# Fitting a minibinder to the acidic loops of a diguanylate cyclase

A lone valine, flanked by two aspartates, marked the binding site on this diguanylate cyclase from Alphaproteobacteria. Around it lay a short strand, a few helical residues and a second acidic loop. A 91-residue minibinder faced this surface with its first and third helices. All structures and outcomes here were computed, and none was measured.

Target sequence: MEDREKKRLQTLHGYRLLDTPPEPEFDDVVRRAAERFGTPIALMSLVDADRQWFKAKVGLDVDETPRSVAFCAYAIQGDDVMVVEDARDDERFSRNPLVLDDPSIRFYAGAPVTAEGGDKLGTICIIDRRPRHDFSEADREALTKLAAEVSRMLGSAKEMARTG

Starting binder sequence: SEYAERELRRLYRQVMRRLRRAARGSKNEGESREIERDVDEGFRNAEELARIIARVRDEEERRYLSAVHDWLIRYLRKARRLVAEARRRRQ

Predicted complex (target, then binder):
């Protein structure tokens, strides 16, 4: 576990995405996520050692949070879309300050963004202030495809640097 | 502790309100000074809360509260920078 996390962080840091200015291509994916699912918040969240940092965001005023309050920190532990239908009913999150206070998260769905080696760097996620109990398999597939777009963008950028 | 958690949530709400206000930009020097005073009070409240968190006995709880507290301090600093930038632009 510790060795795997060290490798994941090395992969993440190798992309040099953290603390960089917004980029239109990532902003576009996140905007489309918000539009497709009708959510007030959508994020491209990167999970660092002690924080999550937002490379792209819609509907949220902060650029990062501690990792300890990050839904995305749980989402990167699996391969599938993580769905929380109502955060107030989930023991992992029901006392979370992001749930109890602004932005008042109720619904979360996050699809992992995966590097070439399989390391999960973060997620493309959508967040609503109302519960959602109808997030279908088709919705999960759609969110997964948006995350895959980002994964491909990362792979392409790295391939270009290697050959240039 | 429930007391430390409640106090952290109070500080959290204060910081987020002040950050949003600072991000909108102040319209005049009076508003800038008001936001600056509120940010200074936030730092004082954060300092007091740090002492409360330090007395929390459970190590895992203490680490969690400290991480959120550190995050709030970063956003207080951001709010202070935004107010300072707005004042400079008016001059």
């Amino acid at each position: 576990m510790e060795d795997r996390e060290k490798k994941r962080l090395q992969t993440l840091h190798g992309y040099r995405l953290l603390d960089t200015p917004p980029e239109p291509e990532f902003d576009d994916v996140v905007r489309r996520a918000a539009e497709r699912f009708g959510t007030p918040i959508a994020l491209m969240s990167l999970v660092d050692a002690d924080r999550q940092w937002f490379k792209a965001k819609v509907g949220l005023d902060v650029d990062e949070t501690p990792r300890s309050v990050a839904f995305c920190a749980y989402a990167i532990q699996g391969d599938d879309v993580m769905v929380v239908e109502d955060a107030r009913d989930d023991e992992r999150f029901s006392r979370n300050p992001l749930v109890l206070d602004d932005p008042s998260i109720r619904f979360y769905a996050g699809a992992p963004v995966t590097a070439e080696g399989g390391d999960k760097l973060g997620t493309i996620c959508i967040i609503d202030r109302r519960p959602r109990h109808d997030f279908s398999e088709a919705d999960r597939e759609a969110l997964t495809k948006l995350a895959a777009e980002v994964s491909r963008m990362l792979g392409s950028a790295k391939e270009m640097a290697r050959t240039g | 502790s429930e007391y430390a958690e409640r106090e952290l949530r109070r500080l959290y709400r204060q910081v987020m309100r002040r950050l949003r206000r600072a991000a909108r930009g102040s319209k005049n020097e009076g508003e800038s000074r008001e936001i600056e005073r509120d940010v200074d009070e936030g730092f004082r409240n954060a300092e007091e809360l740090a002492r409360i968190i330090a007395r929390v006995r459970d190590e895992e709880e203490r680490r969690y509260l400290s991480a959120v507290h550190d995050w709030l301090i970063r956003y207080l600093r951001k709010a202070r920078r935004l107010v300072a930038e707005a004042r400079r632009r008016r001059q």

Each variant carried one mutation in the binder and was compared with the template, meaning the best design up to that point. Only a predicted improvement replaced the template.

## Arginines facing target Asp101 and Glu64

The p.Arg13Leu mutation replaced a helix 1 arginine that lay against target Asp101 and formed a salt bridge with it. With this change applied, predicted binding was reduced. The binder could no longer be placed reliably on the target, plausibly because leucine offered the carboxylate no opposite charge.

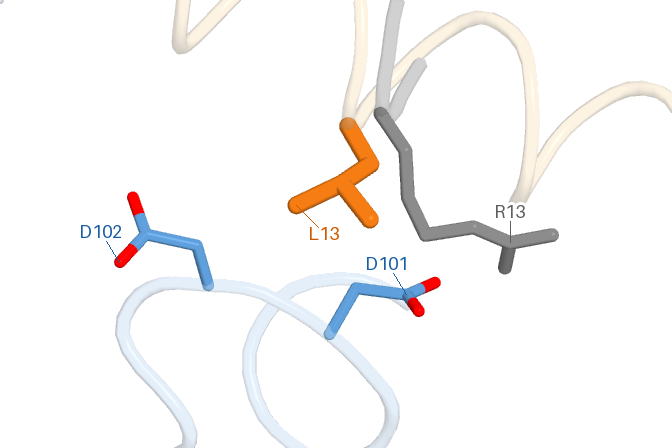
The p.Arg13Leu mutation near target Asp101 and Asp102, with the old side chain in gray, the new one in orange and target residues in blue. Here and below, any dashes link polar atoms that lie close in one sampled model; the text goes by what most predictions agree on, which may be fewer bonds.

On helix 3, p.Arg74Glu reversed the charge of a residue paired with target Glu64. One would expect this variant to bind more weakly than the template. Its bound arrangement was uncertain, but turning an attractive pair into two neighbouring acids was a likely cause.

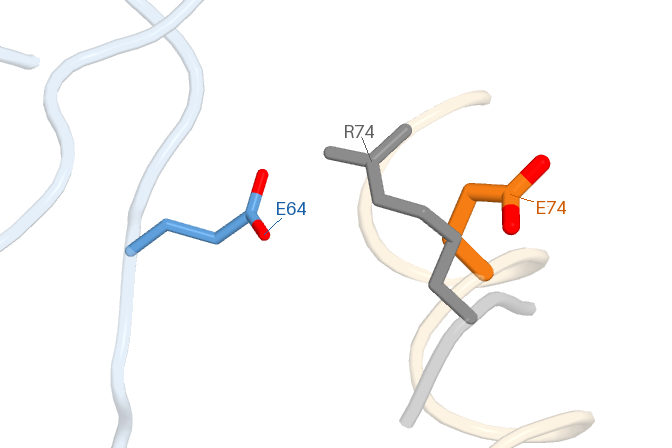
The p.Arg74Glu mutation beside target Glu64.

The p.Arg13Met mutation put a long, flexible side chain in place of the arginine bridging to target Asp101. The computed verdict was a loss. Again no dependable complex emerged, which suggested that length and flexibility could not stand in for positive charge.

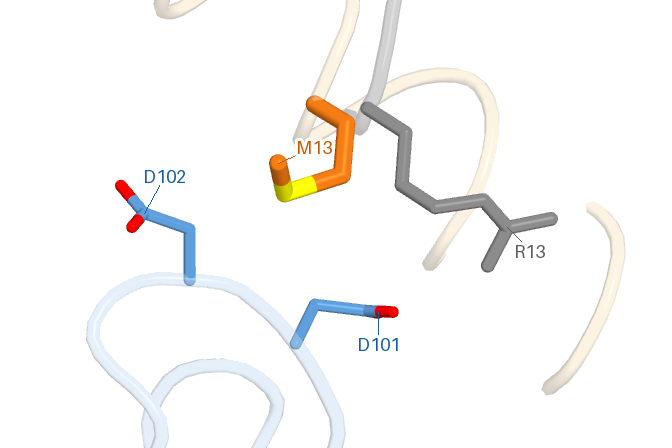
The p.Arg13Met mutation near target Asp101 and Asp102.

## Helix 1 around the Asp61 loop of the target

The p.Arg20Lys mutation altered a residue that rested on target Asp61 and paired with target Asp102. Should lysine be adopted, the prediction ran, the target would be held more tightly, so this variant became the template. Lysine kept the salt bridge but lost the packing against Asp61; these contacts did not explain the gain.

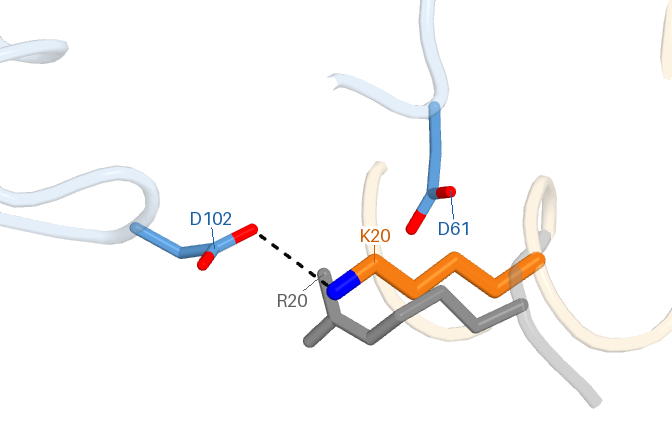
The p.Arg20Lys mutation with target Asp61 and Asp102.

Nearby, p.Arg18Thr replaced an arginine that made no lasting contact with the target. In summary, it was a predicted improvement, and it was carried forward. Threonine did not engage the target either, so any benefit was presumably indirect.

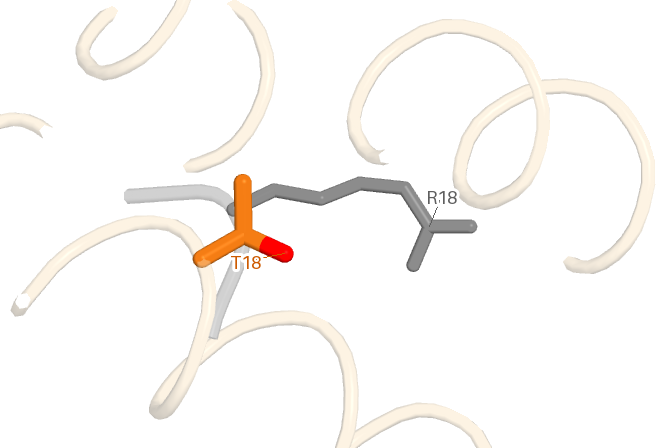
The p.Arg18Thr mutation, with no target residue close enough to draw.

The p.Leu19Tyr mutation enlarged a side chain that only grazed target Val62, the valine between the aspartates. With tyrosine in place, modelled binding was greatly enhanced, and the variant became the template. Binder Tyr19 settled against target Asp61, while binder Met16 and Lys20 regained contact with target Val62 and Asp61, respectively. Binder Tyr75 lost its hydrogen bond to the backbone of target Glu64. The ring's longer reach probably helped seat helix 1 against the loop.

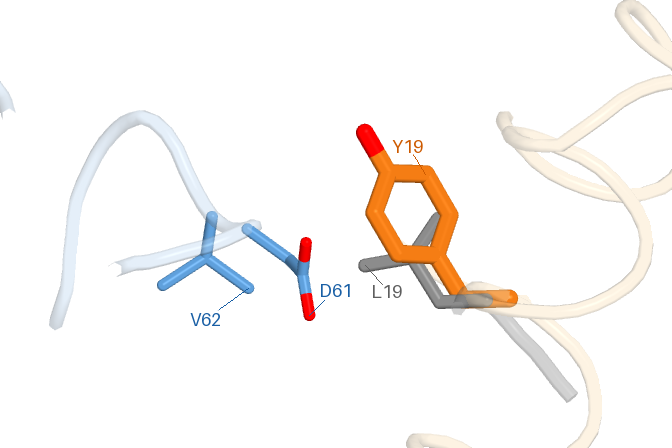
The p.Leu19Tyr mutation beside target Asp61 and Val62.

## Helix 3 along the target's loop and strand

The p.Lys78Glu mutation reversed the charge of the lysine that formed a salt bridge with target Asp63. One would expect this variant to bind far more weakly than the template. Glutamate found no stable partner, and binder Met16 lost contact with target Val62. Repulsion from the acidic loop was the likely reason.

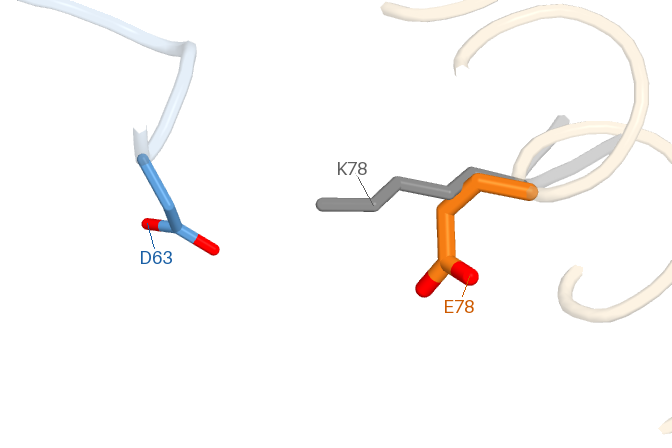
The p.Lys78Glu mutation near target Asp63.

The p.Tyr75Leu mutation removed a ring that touched target Val62 and hydrogen-bonded to the backbone of target Asp63. The computed verdict was a gain, and leucine joined the template. It kept the valine contact without the hydrogen bond. Elsewhere, binder Met16 reached target Asp102 and binder Trp71 leaned on target Glu64, while binder Tyr12 left target Leu98. The smaller side chain may have let its neighbours fit more closely.

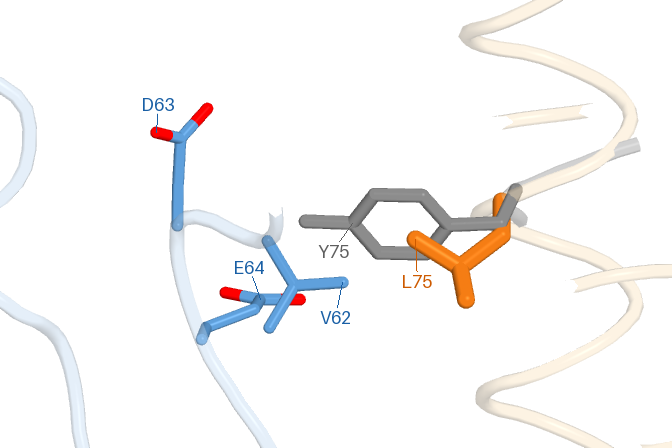
The p.Tyr75Leu mutation with target Val62, Asp63 and Glu64.

The p.Val68Ile mutation added one carbon to a side chain resting on target Pro97. Were it adopted, the target would be expected to be held about as tightly. Isoleucine touched target Val69 as well as Pro97, but the extra contact apparently added little, and valine stayed.

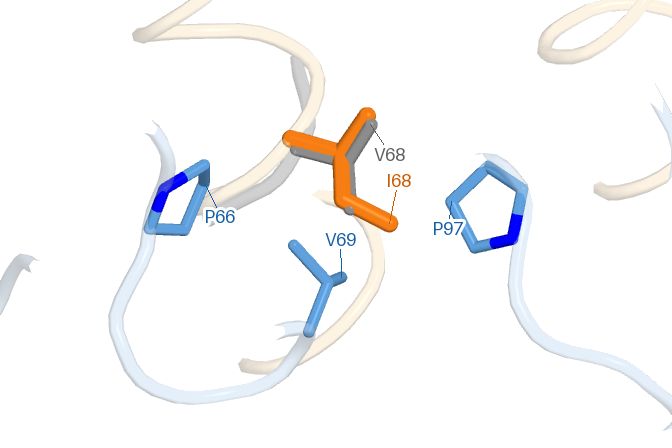
The p.Val68Ile mutation among target Pro66, Val69 and Pro97.

## The rim and centre of the interface

Near the start of helix 1, p.Glu5Gln neutralized the glutamate paired with target Arg95. The prediction amounted to a neutral change. Glutamine made no persistent contact, suggesting that this peripheral salt bridge contributed little.

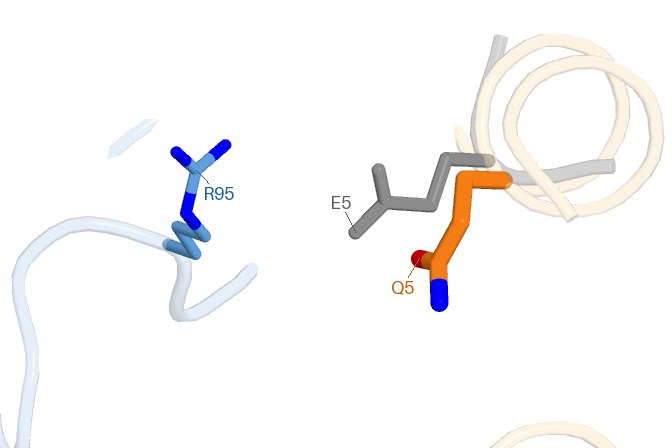
The p.Glu5Gln mutation near target Arg95.

The p.Trp71Leu mutation replaced a helix 3 tryptophan that spanned target Val62, Glu64, Thr65 and Pro66 and hydrogen-bonded to the Glu64 backbone. With leucine there, predicted binding was sharply reduced. Only the Thr65 and Pro66 contacts survived, and binder Met16 and Tyr64 lost touch with target Asp102 and Ser68, respectively. Leucine probably fell short because it had neither the broad face of the indole ring nor its hydrogen-bond donor.

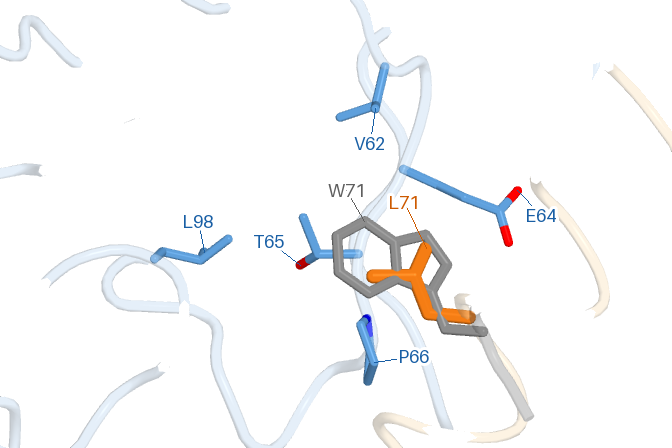
The p.Trp71Leu mutation with target Val62, Glu64, Thr65, Pro66 and Leu98.

On helix 1, p.Met16Ile changed a residue lying against target Val62 and Asp102. One would expect this variant to bind about as tightly as the template. Isoleucine retained only the Asp102 contact, perhaps at little cost because other binder residues already covered the valine.

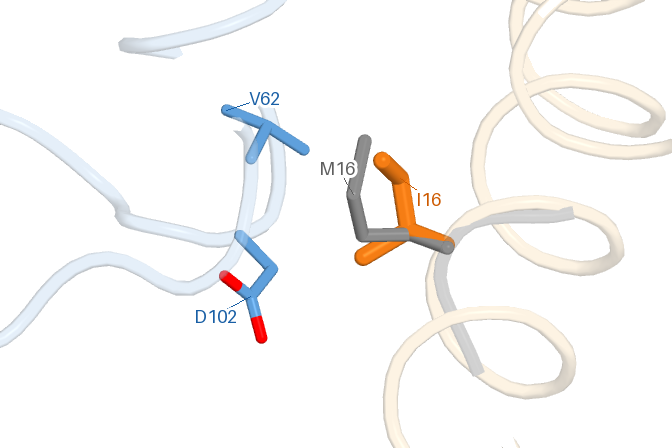
The p.Met16Ile mutation beside target Val62 and Asp102.

## Charged positions on helices 1 and 2

The p.Arg13Lys mutation exchanged the arginine paired with target Asp101 for another basic residue. The computed verdict was neutral, so arginine stayed. Lysine preserved both the packing and the salt bridge, and binder Arg9 also came to rest on Asp101. Set beside the leucine and methionine variants, this pointed to positive charge as the requirement here.

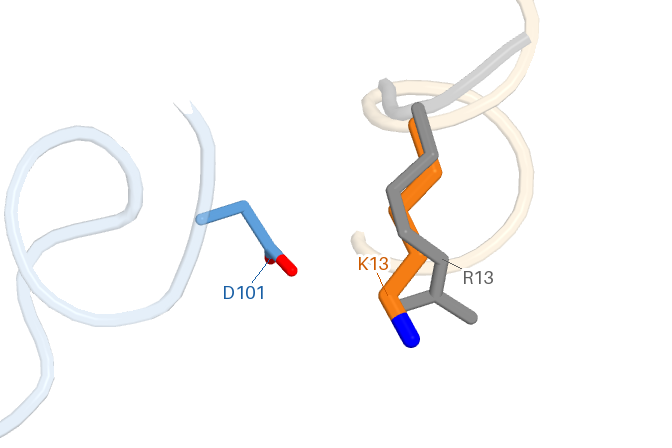
The p.Arg13Lys mutation beside target Asp101.

On helix 2, p.Glu48Arg reversed a charge that had no regular partner on the target. Should it be adopted, the modelled grip would be about the same. Arginine also made no lasting contact, suggesting that added positive charge was of little use without a target acid in reach.

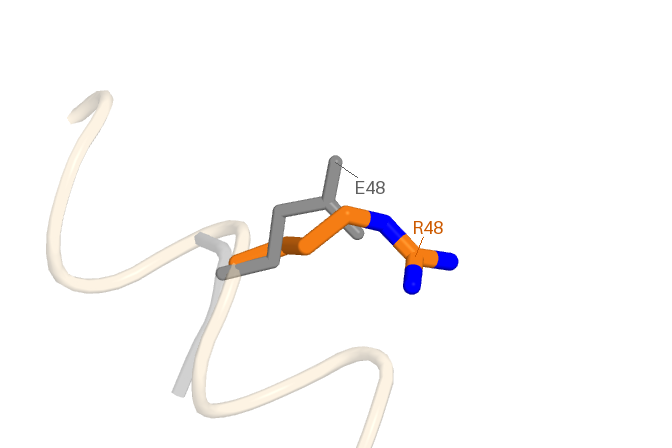
The p.Glu48Arg mutation, with no target residue near enough to show.

The p.Glu5Asp mutation shortened the helix 1 side chain that paired with target Arg95. In summary, the predicted effect was neutral. Aspartate did not sustain the salt bridge, and binder Met16 lost contact with target Asp102. As with glutamine, the Arg95 pairing appeared dispensable.

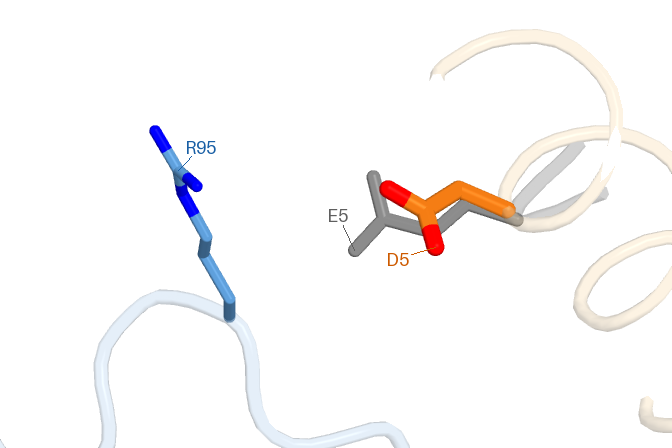
The p.Glu5Asp mutation near target Arg95.

## The whole interface

The best design combined p.Arg18Thr, p.Leu19Tyr, p.Arg20Lys and p.Tyr75Leu and was predicted to bind far better than the start. In its confidently modelled complex, binder Tyr19 covered target Asp61 and Val62, and binder Arg24 formed a salt bridge with that same aspartate.

Final binder sequence: SEYAERELRRLYRQVMRTYKRAARGSKNEGESREIERDVDEGFRNAEELARIIARVRDEEERRYLSAVHDWLIRLLRKARRLVAEARRRRQ

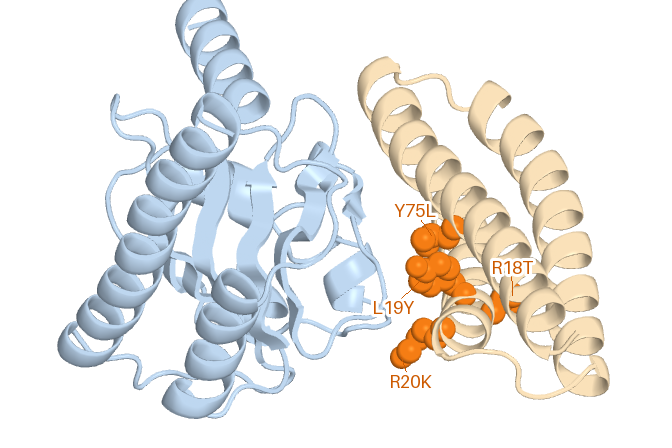
The final complex, with the target in pale blue, the binder in pale orange and the side chains that differ from the start as orange spheres.

The predictions favored a binder that surrounded target Val62 with aromatic and aliphatic side chains and met the nearby acids with positive charges. At the centre, that meant tryptophan at binder position 71, tyrosine over leucine at 19, and leucine over tyrosine at 75. Around them, it meant arginine or lysine at 13 for target Asp101, lysine at 20 for Asp102, arginine at 74 for Glu64 and lysine at 78 for Asp63. Binder Arg9, Tyr12, Arg24 and Tyr64 also made contacts but were never varied.

Threonine was preferred to arginine at binder position 18 for no evident reason, while positions 5, 16, 48 and 68 tolerated the substitutions tried. The changes to avoid, by these predictions, were an uncharged hydrophobic residue at 13, an acid at 74 or 78, and a smaller aliphatic side chain in place of binder Trp71.